A methionine on a helix lay at the heart of the binding site on this NYN domain-containing protein from the TACK group of archaea. Around it were leucines and serines, with charged residues toward the edges.

The target sequence: MKLVKKGKSFDPRDEVLKVLQKIGFNITLEEKIRGSSGIYHQIDFLAEKGDKRIAISVLDGDINMRKAMSLSLKKLDMGLDYIVISGEIPDEIKFMLKESGIIIIDNFNFNELEEKLKKLL

The starting binder, an 88-residue helical miniprotein: MSEEFKRIFEEFLIKVREQEKDPDVDPRQVFLAYLIAAIEIFEEDPSEEAYKKFYEGLKKIKEFAKKHGFDDIVRFLDMELRGLEKEQ

Folding the sequences together gives this model.
């Protein structure tokens, strides 16, 4: 029985960077955004093109209710377009995040990411 | 017993009253800062007692946000309270 070796190691942040560069965003890594509260929020990418500023977070773990509340408040406080890229998200939690104005890319679907980024331009 | 939420809520009330005296300060900042602090405490303490205190605290903050006319904060709290009720 022959074991199929996976190609390269998967790093979702590398794929995000490739999509952003393809579209021509200016990218800042591991940025902290000062919210209207005066509190700084960590994000994985700040993507800028023209007048557009988009915050992007890549989450490796499960998103439970407590994390969803934290993300929703972060979105409200930052006041930026906010994209959350993750694996599988329960439908109930996905609904909460979308109602907060968060753009969700679940199951690491990077084809959807490129499409949504182009629409924000 | 999680008395941390009580102390933070009392501090919130004091700070809201202080910022009402300064017309150059947006009192929404105090609401958002308190909510961030409360969620951080809630994330660190998964107990059922902390859940109940957190839920009651959010309900009280919503009433104050209504009185101040902060519709976006009220809308956020309505949604979060609804989500917490479903987890039960």

Every structure and outcome here was computed rather than measured, with each swap judged from the predicted interface.

That methionine, M69, shared its helix with target R66, S72, L73 and L76. A second target helix carried E92, F95, M96 and E99, while target S36, S37 and I39 formed another flank. The binder approached mainly through its second and fourth helices. Each step began from the running best, and its swaps were carried forward only if predicted binding improved.

## Step 1: Positions 33 and 84

With A to F at position 33 and L to I at position 84, the predicted interaction lost strength against the starting design. Binder A33, on the second helix, had only grazed target S37 and I39, while binder L84, on the fourth, had rested on target M69.

The variant could not be placed reliably on the target, so there were no new contacts to explain the loss or assign it to either swap. Both were dropped.

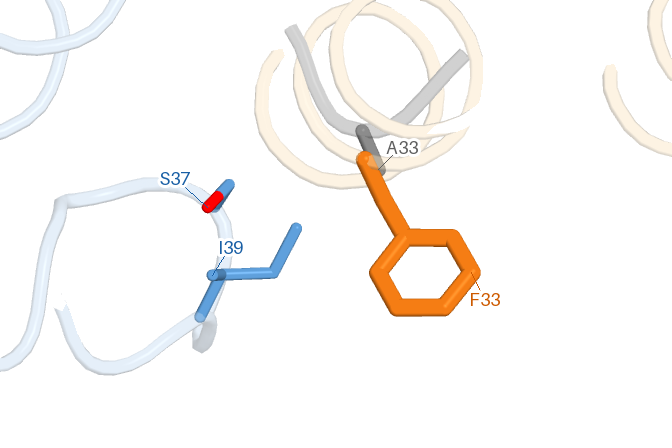
A to F at binder position 33, with the old side chain in gray, the new one in orange, and target S37 and I39 in blue. The close-ups each come from a single predicted structure, whose polar contacts are dashed; some don't hold up in repeat predictions, and the text doesn't count them.

## Step 2: Positions 32 and 45

Modelling estimated that L to A at position 32, together with D to E at position 45, greatly diminished binding. Binder L32, on the second helix, had lain against target L76, and the binder's loop residue D45 had brushed target R66.

Alanine lacks most of leucine's nonpolar surface, so lost packing was a plausible cause. However, no dependable complex emerged and the swaps were not separated. The starting design remained the running best.

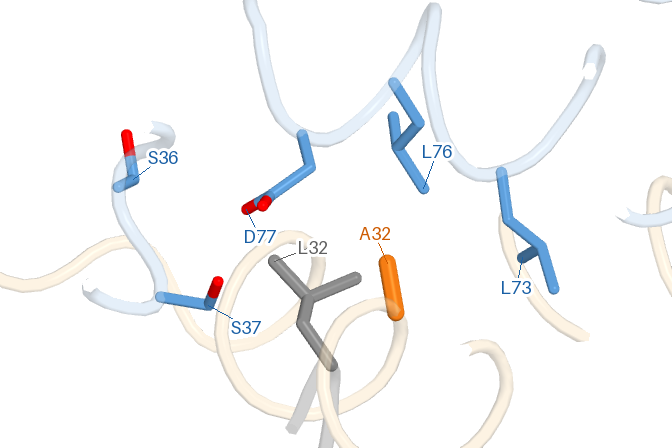
L to A at binder position 32, near target S37, L73, L76 and D77.

## Step 3: Position 76

When F to I was made at position 76, predicted binding went up. On the binder's fourth helix, the phenylalanine had touched target S72, L73 and L76, and the smaller isoleucine kept S72 and L73.

Contacts also shifted elsewhere. Binder L32 moved from target L76 to S37, binder A33 met target I39, and binder I36 reached target D77. Meanwhile, binder I39 left target L73 and binder F54 left target M69. Removing the ring may have let the helices settle more comfortably. This variant became the running best.

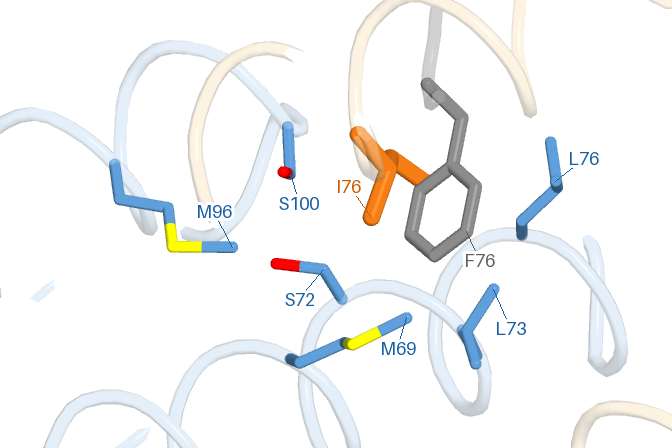
F to I at binder position 76, facing target S72, L73 and L76.

## Step 4: Position 29

The computed binding call for Q to R at position 29 was essentially no change. The glutamine, on the binder's second helix, had leaned on target S36. Arginine lay against target S37 instead and brought its positive charge near target R34. It seemed to trade one loop contact for another without finding a complementary charge, and it was not kept.

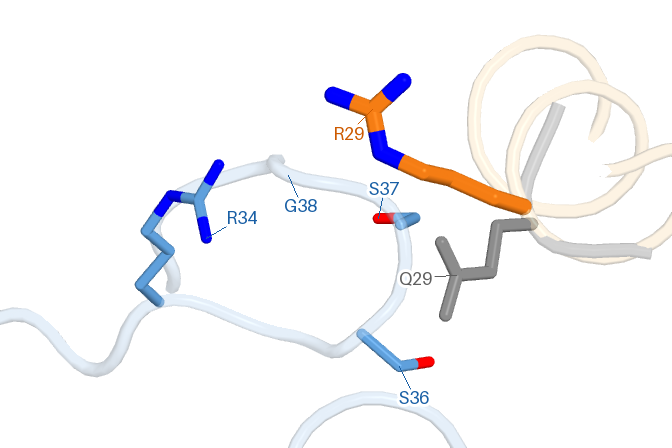
Q to R at binder position 29, beside target R34, S36 and S37.

## Step 5: Positions 16 and 80

The variant with V to A at position 16 and E to F at position 80 gained predicted strength over the running best. Position 16, on the binder's first helix, had no lasting target contact in either form. On the fourth helix, binder E80 had lain against target M65 and M69, whereas F80 touched target M69, S72 and M96.

The ring thus bridged two target helices. Methionines pack well against aromatic rings and offer little to a carboxylate, which made position 80 the likelier source of the gain, although it was not tested alone. Both swaps were carried forward.

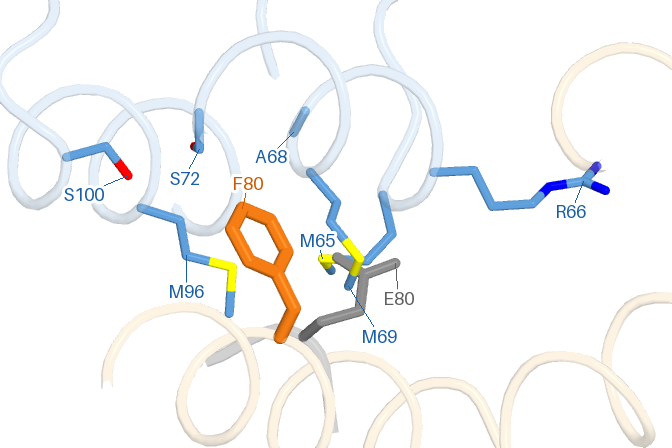
E to F at binder position 80, among target M65, M69, S72 and M96.

## Step 6: Positions 43 and 75

E to W at position 43 and R to M at position 75 were together estimated to diminish binding. Binder E43, on the second helix, had touched target K67. Tryptophan instead lay against target R66 and made backbone hydrogen bonds with it, but the backbones of binder F42 and D45 lost their own bonds to that arginine.

On the fourth helix, binder R75 had formed a salt bridge with target E99, which the uncharged methionine scarcely reached. Either set of lost polar contacts could have outweighed the new ones. Neither swap was kept.

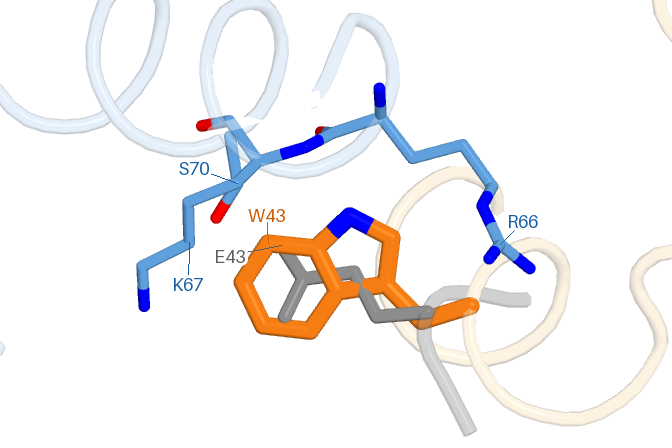
E to W at binder position 43, next to target R66, K67 and S70.

## Step 7: Position 43

When E to M was made at position 43, predicted binding stayed about level. Methionine preserved the glutamate's contact with target K67 and added one with target R66. Extra packing against these flexible, charged side chains appeared to be worth little, and the running best retained its glutamate.

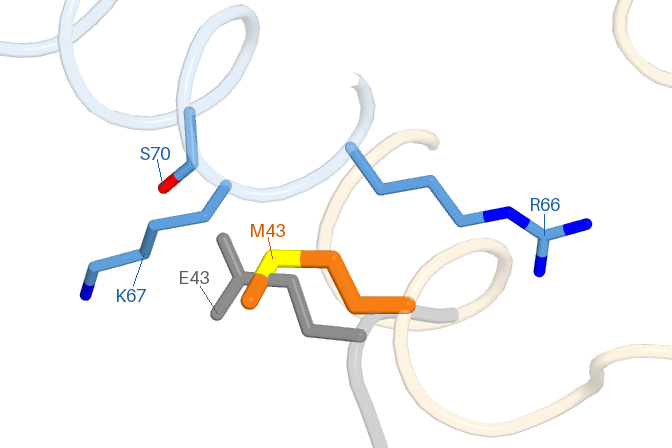
E to M at binder position 43, alongside target R66, K67 and S70.

## Step 8: Positions 75, 80 and 86

The prediction for R to N at position 75, F to P at position 80 and K to N at position 86 was a large loss of binding. All three lay on the binder's fourth helix. The asparagines gave up, respectively, the salt bridge to target E99 and a glancing contact with target E92. Binder F42 also lost its backbone hydrogen bond to target R66.

Proline still touched target M65, M69 and M96, but it lacks the amide hydrogen that a helix needs and may have distorted this one. Its share of the loss could not be isolated, and all three swaps were discarded.

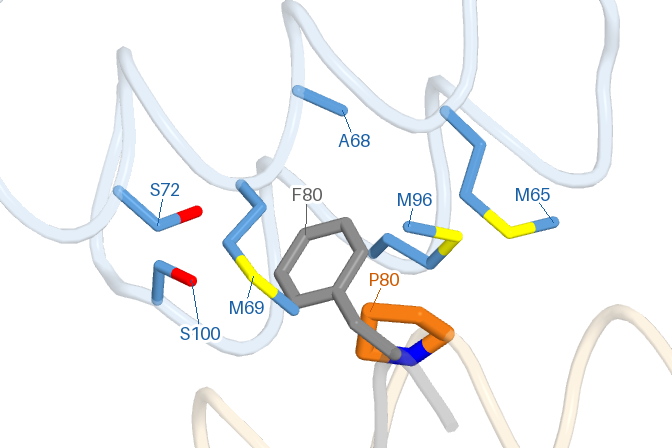
F to P at binder position 80, opposite target M65, M69, S72 and M96.

## Step 9: Positions 33, 54 and 58

With A to G at position 33, F to Y at position 54 and L to M at position 58, the modelled interaction roughly kept the strength of the running best. Glycine only skimmed target I39, where alanine had packed. On the binder's third helix, tyrosine lost the phenylalanine's contact with target M69, and position 58 had no stable contact either way.

Binder F80 slipped off target S72 and M96, while binder I76 and L77 picked up target M69, perhaps in compensation. The swaps were not retained.

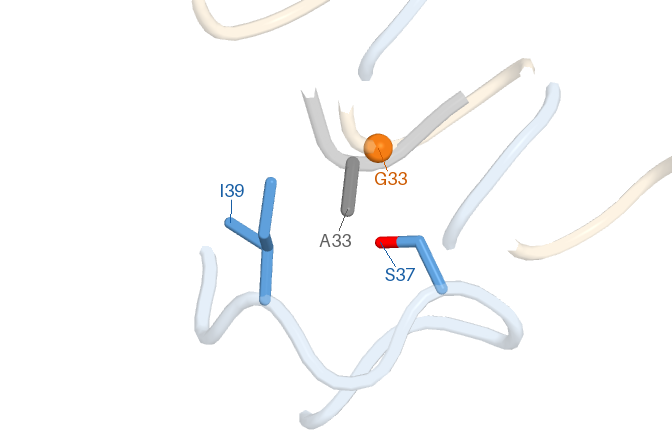
A to G at binder position 33, near target S37 and I39.

## Step 10: Positions 32 and 40

Modelling estimated that L to F at position 32 and E to K at position 40 hardly changed binding. Binder L32 had touched target S37 and D77, and the ring touched target L76 and D77. Position 40, also on the second helix, did not engage the target with either charge.

Read beside step 2, this suggested that position 32 accepted more than one large nonpolar side chain but might need more bulk than alanine. The running best was unchanged.

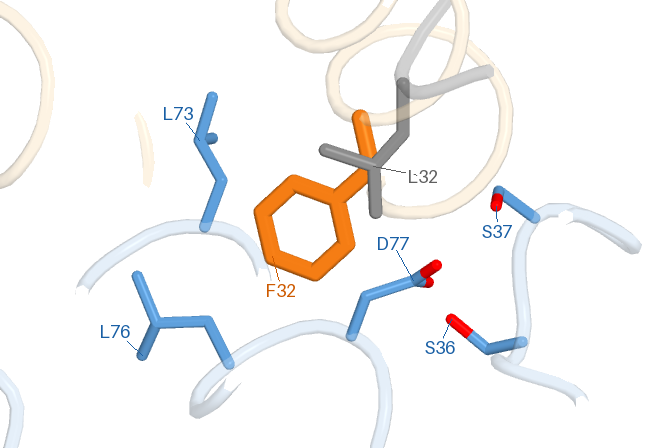
L to F at binder position 32, beside target S37, L76 and D77.

## Step 11: Positions 33, 76 and 77

After A to F at position 33, I to N at position 76 and L to M at position 77, predicted binding stayed roughly put. Binder F33 rested on target I39, as alanine had. Binder I76 had by now settled against target L76, whereas asparagine only grazed target S72, L76 and S100. Binder position 77 made no lasting contact before or after.

The ring at position 33 was therefore tolerable in this setting, a caution against blaming it alone for step 1. None of these swaps went forward.

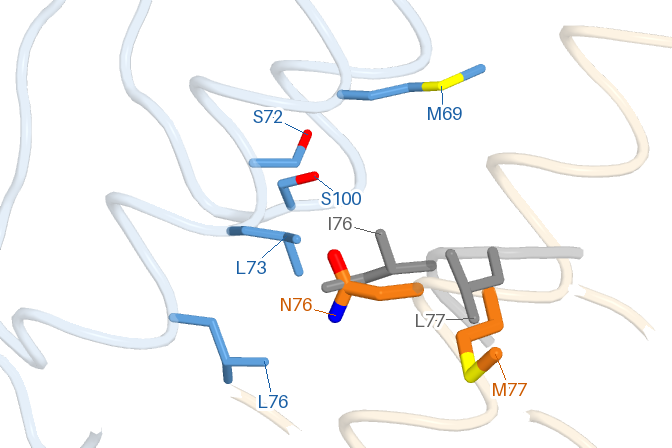
I to N at binder position 76 and L to M at position 77, with target M69, S72, L73, L76 and S100.

## Step 12: Position 86

The computed call for K to I at position 86 was no appreciable change. The lysine, near the end of the binder's fourth helix, had only just reached target E92, and isoleucine made no consistent contact. So marginal an interaction probably contributed little. Lysine stayed.

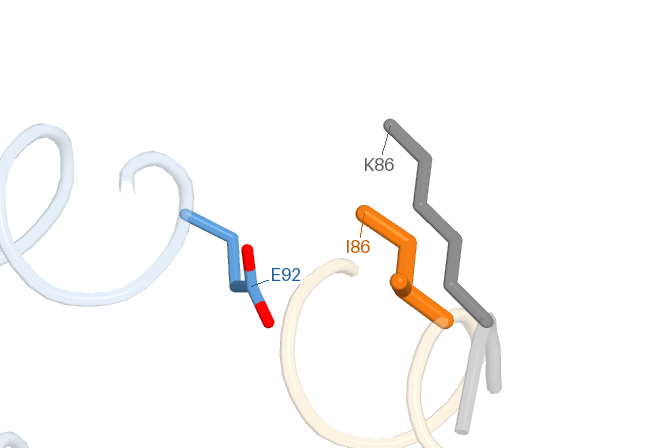
K to I at binder position 86, near target E92.

## Step 13: Positions 76 and 79

With I to L at position 76 and M to L at position 79, the predicted interaction grew stronger than that of the running best. Binder position 76 shifted from target L76 to target S72 and L73. Binder L79 kept the methionine's contact with target E99 but not with M96.

Farther along the fourth helix, binder R82 gained a salt bridge with target E92 and lay against target F95, while on the second helix binder F42 reached target M69. Leucine suits helices better than the beta-branched isoleucine, and the pair of swaps may have seated the fourth helix more favorably. Both entered the running best.

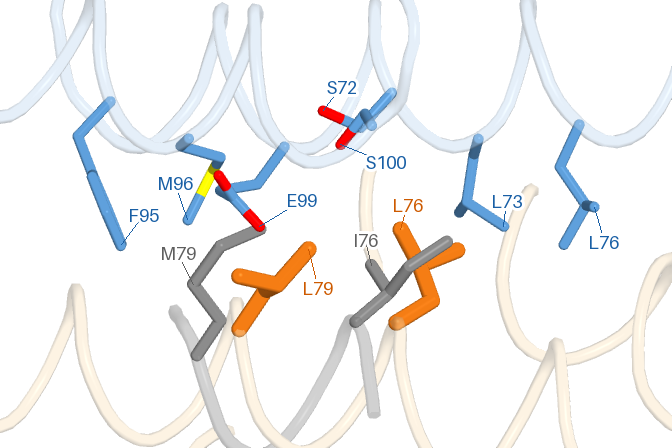
I to L at binder position 76 and M to L at position 79, facing target S72, L73, L76, M96 and E99.

## Step 14: Position 42

F to D at position 42 was estimated to weaken binding. Near the end of the binder's second helix, the phenylalanine had covered target R66 and M69 while its backbone hydrogen-bonded to R66. Aspartate kept that bond and added a salt bridge to the same arginine, but lost the packing.

Binder F54 also left target M69, and binder R82 left target E92 and F95. The new charge pair, even with added contacts at binder Q29 and L32, apparently could not replace what the ring had supported. The swap was rejected.

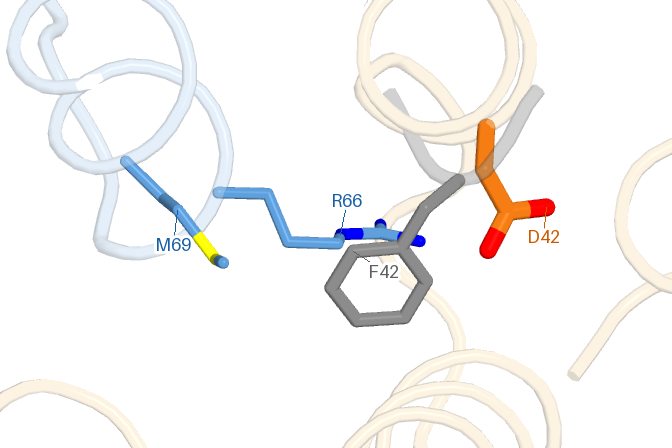
F to D at binder position 42, beside target R66 and M69.

## Step 15: Positions 15, 19 and 36

When K to A at position 15, Q to A at position 19 and I to N at position 36 were made together, predicted binding rose. The first two positions, on the binder's first helix, had no stable target contact before or after. On the second helix, binder I36 had touched target I39, H41 and L73, and asparagine kept I39 and L73. Binder E87 lost its contact with target M65.

These contacts did not explain the gain. The alanines might have steadied their helix, but no swap was isolated. All three were carried forward.

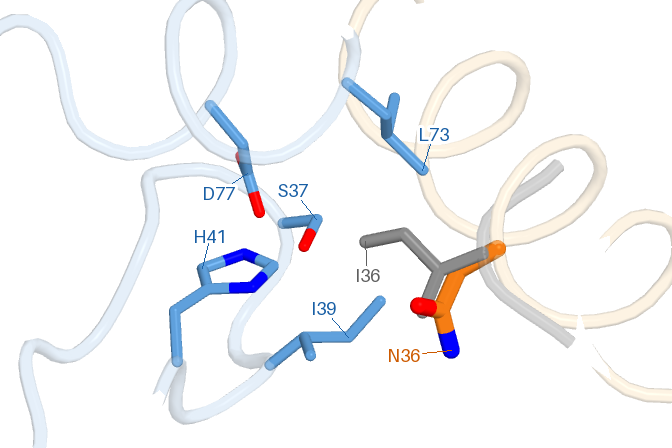
I to N at binder position 36, among target I39, H41 and L73.

## Step 16: Positions 29, 41 and 75

The binding prediction for Q to K at position 29, I to E at position 41 and R to H at position 75 was little change. Lysine stayed against target S36 and S37 but lost the glutamine's hydrogen bond to the S36 backbone. Binder position 41, on the second helix, did not engage the target. Histidine kept the arginine's hydrogen bond to the backbone of target E99, without the salt bridge.

That bridge thus seemed dispensable here, although renewed contact between binder E87 and target M65 may have offset a cost. The swaps were set aside.

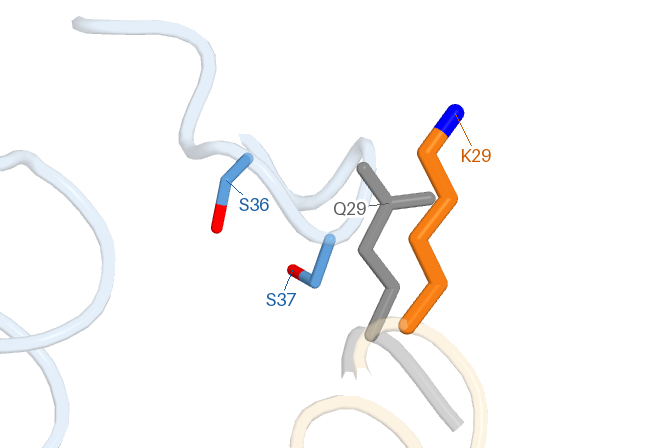
Q to K at binder position 29, next to target S36 and S37.

## Step 17: Positions 49 and 86

The variant with E to G at position 49 and K to L at position 86 held about the predicted strength of the running best. Position 49, on the binder's third helix, had no persistent target contact. Leucine lay against target E92 as lysine had, again suggesting that charge at binder position 86 mattered little. Neither swap was adopted.

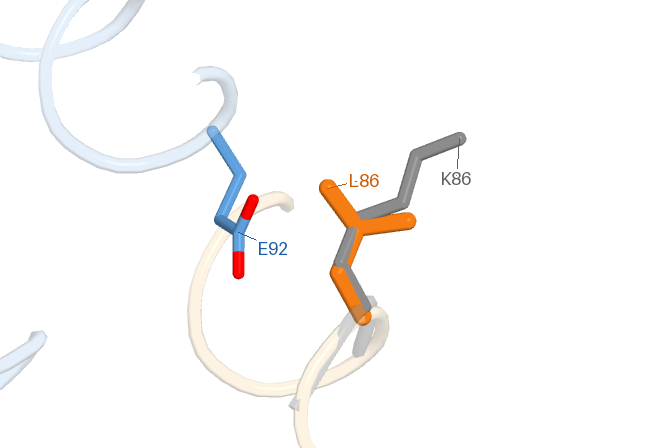
K to L at binder position 86, beside target E92.

## The resulting design

The best design overall came from step 15: MSEEFKRIFEEFLIAAREAEKDPDVDPRQVFLAYLNAAIEIFEEDPSEEAYKKFYEGLKKIKEFAKKHGFDDIVRLLDLFLRGLEKEQ

It combined the swaps of steps 3, 5, 13 and 15, leaving the binder with A15, A16, A19, N36, L76, L79 and F80. Its interface was modelled with confidence, and its predicted binding was far better than at the start.

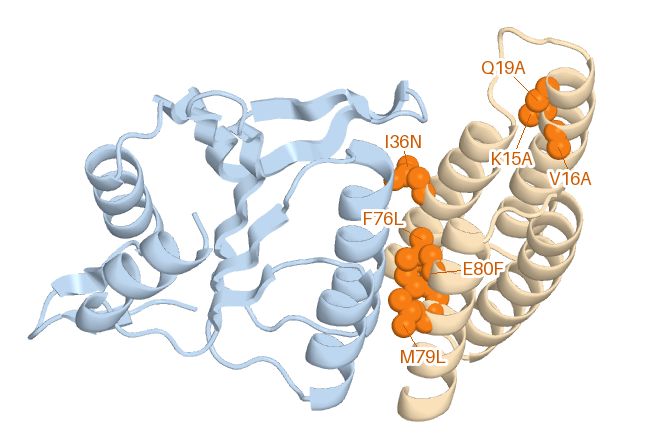
The final complex, with the target in pale blue, the binder in pale orange, and side chains that differ from the start as orange spheres.

The predictions favored a largely nonpolar face against target M69 and L73. Binder I39, F54, F80 and L84 surrounded the methionine, with F80 also reaching target M96, and binder L32, L35 and L76 continued the packing along the target helix. The favored designs had an aromatic ring at binder position 80, a bulky nonpolar residue at 32, and an aliphatic side chain in place of phenylalanine at 76. Position 36 accommodated polar asparagine.

At the edges, the predictions favored binder F42 against target R66, a residue at binder position 75 able to hydrogen-bond to target E99, and an arrangement that brought binder R82 to target E92 and F95. Swaps at binder positions 29, 43 and 86 brought no predicted gain. The clearest change to avoid was aspartate in place of the ring at position 42. Alanine at 32 and proline at 80 also looked risky, since each accompanied a large predicted loss, though only ever in combination with other swaps.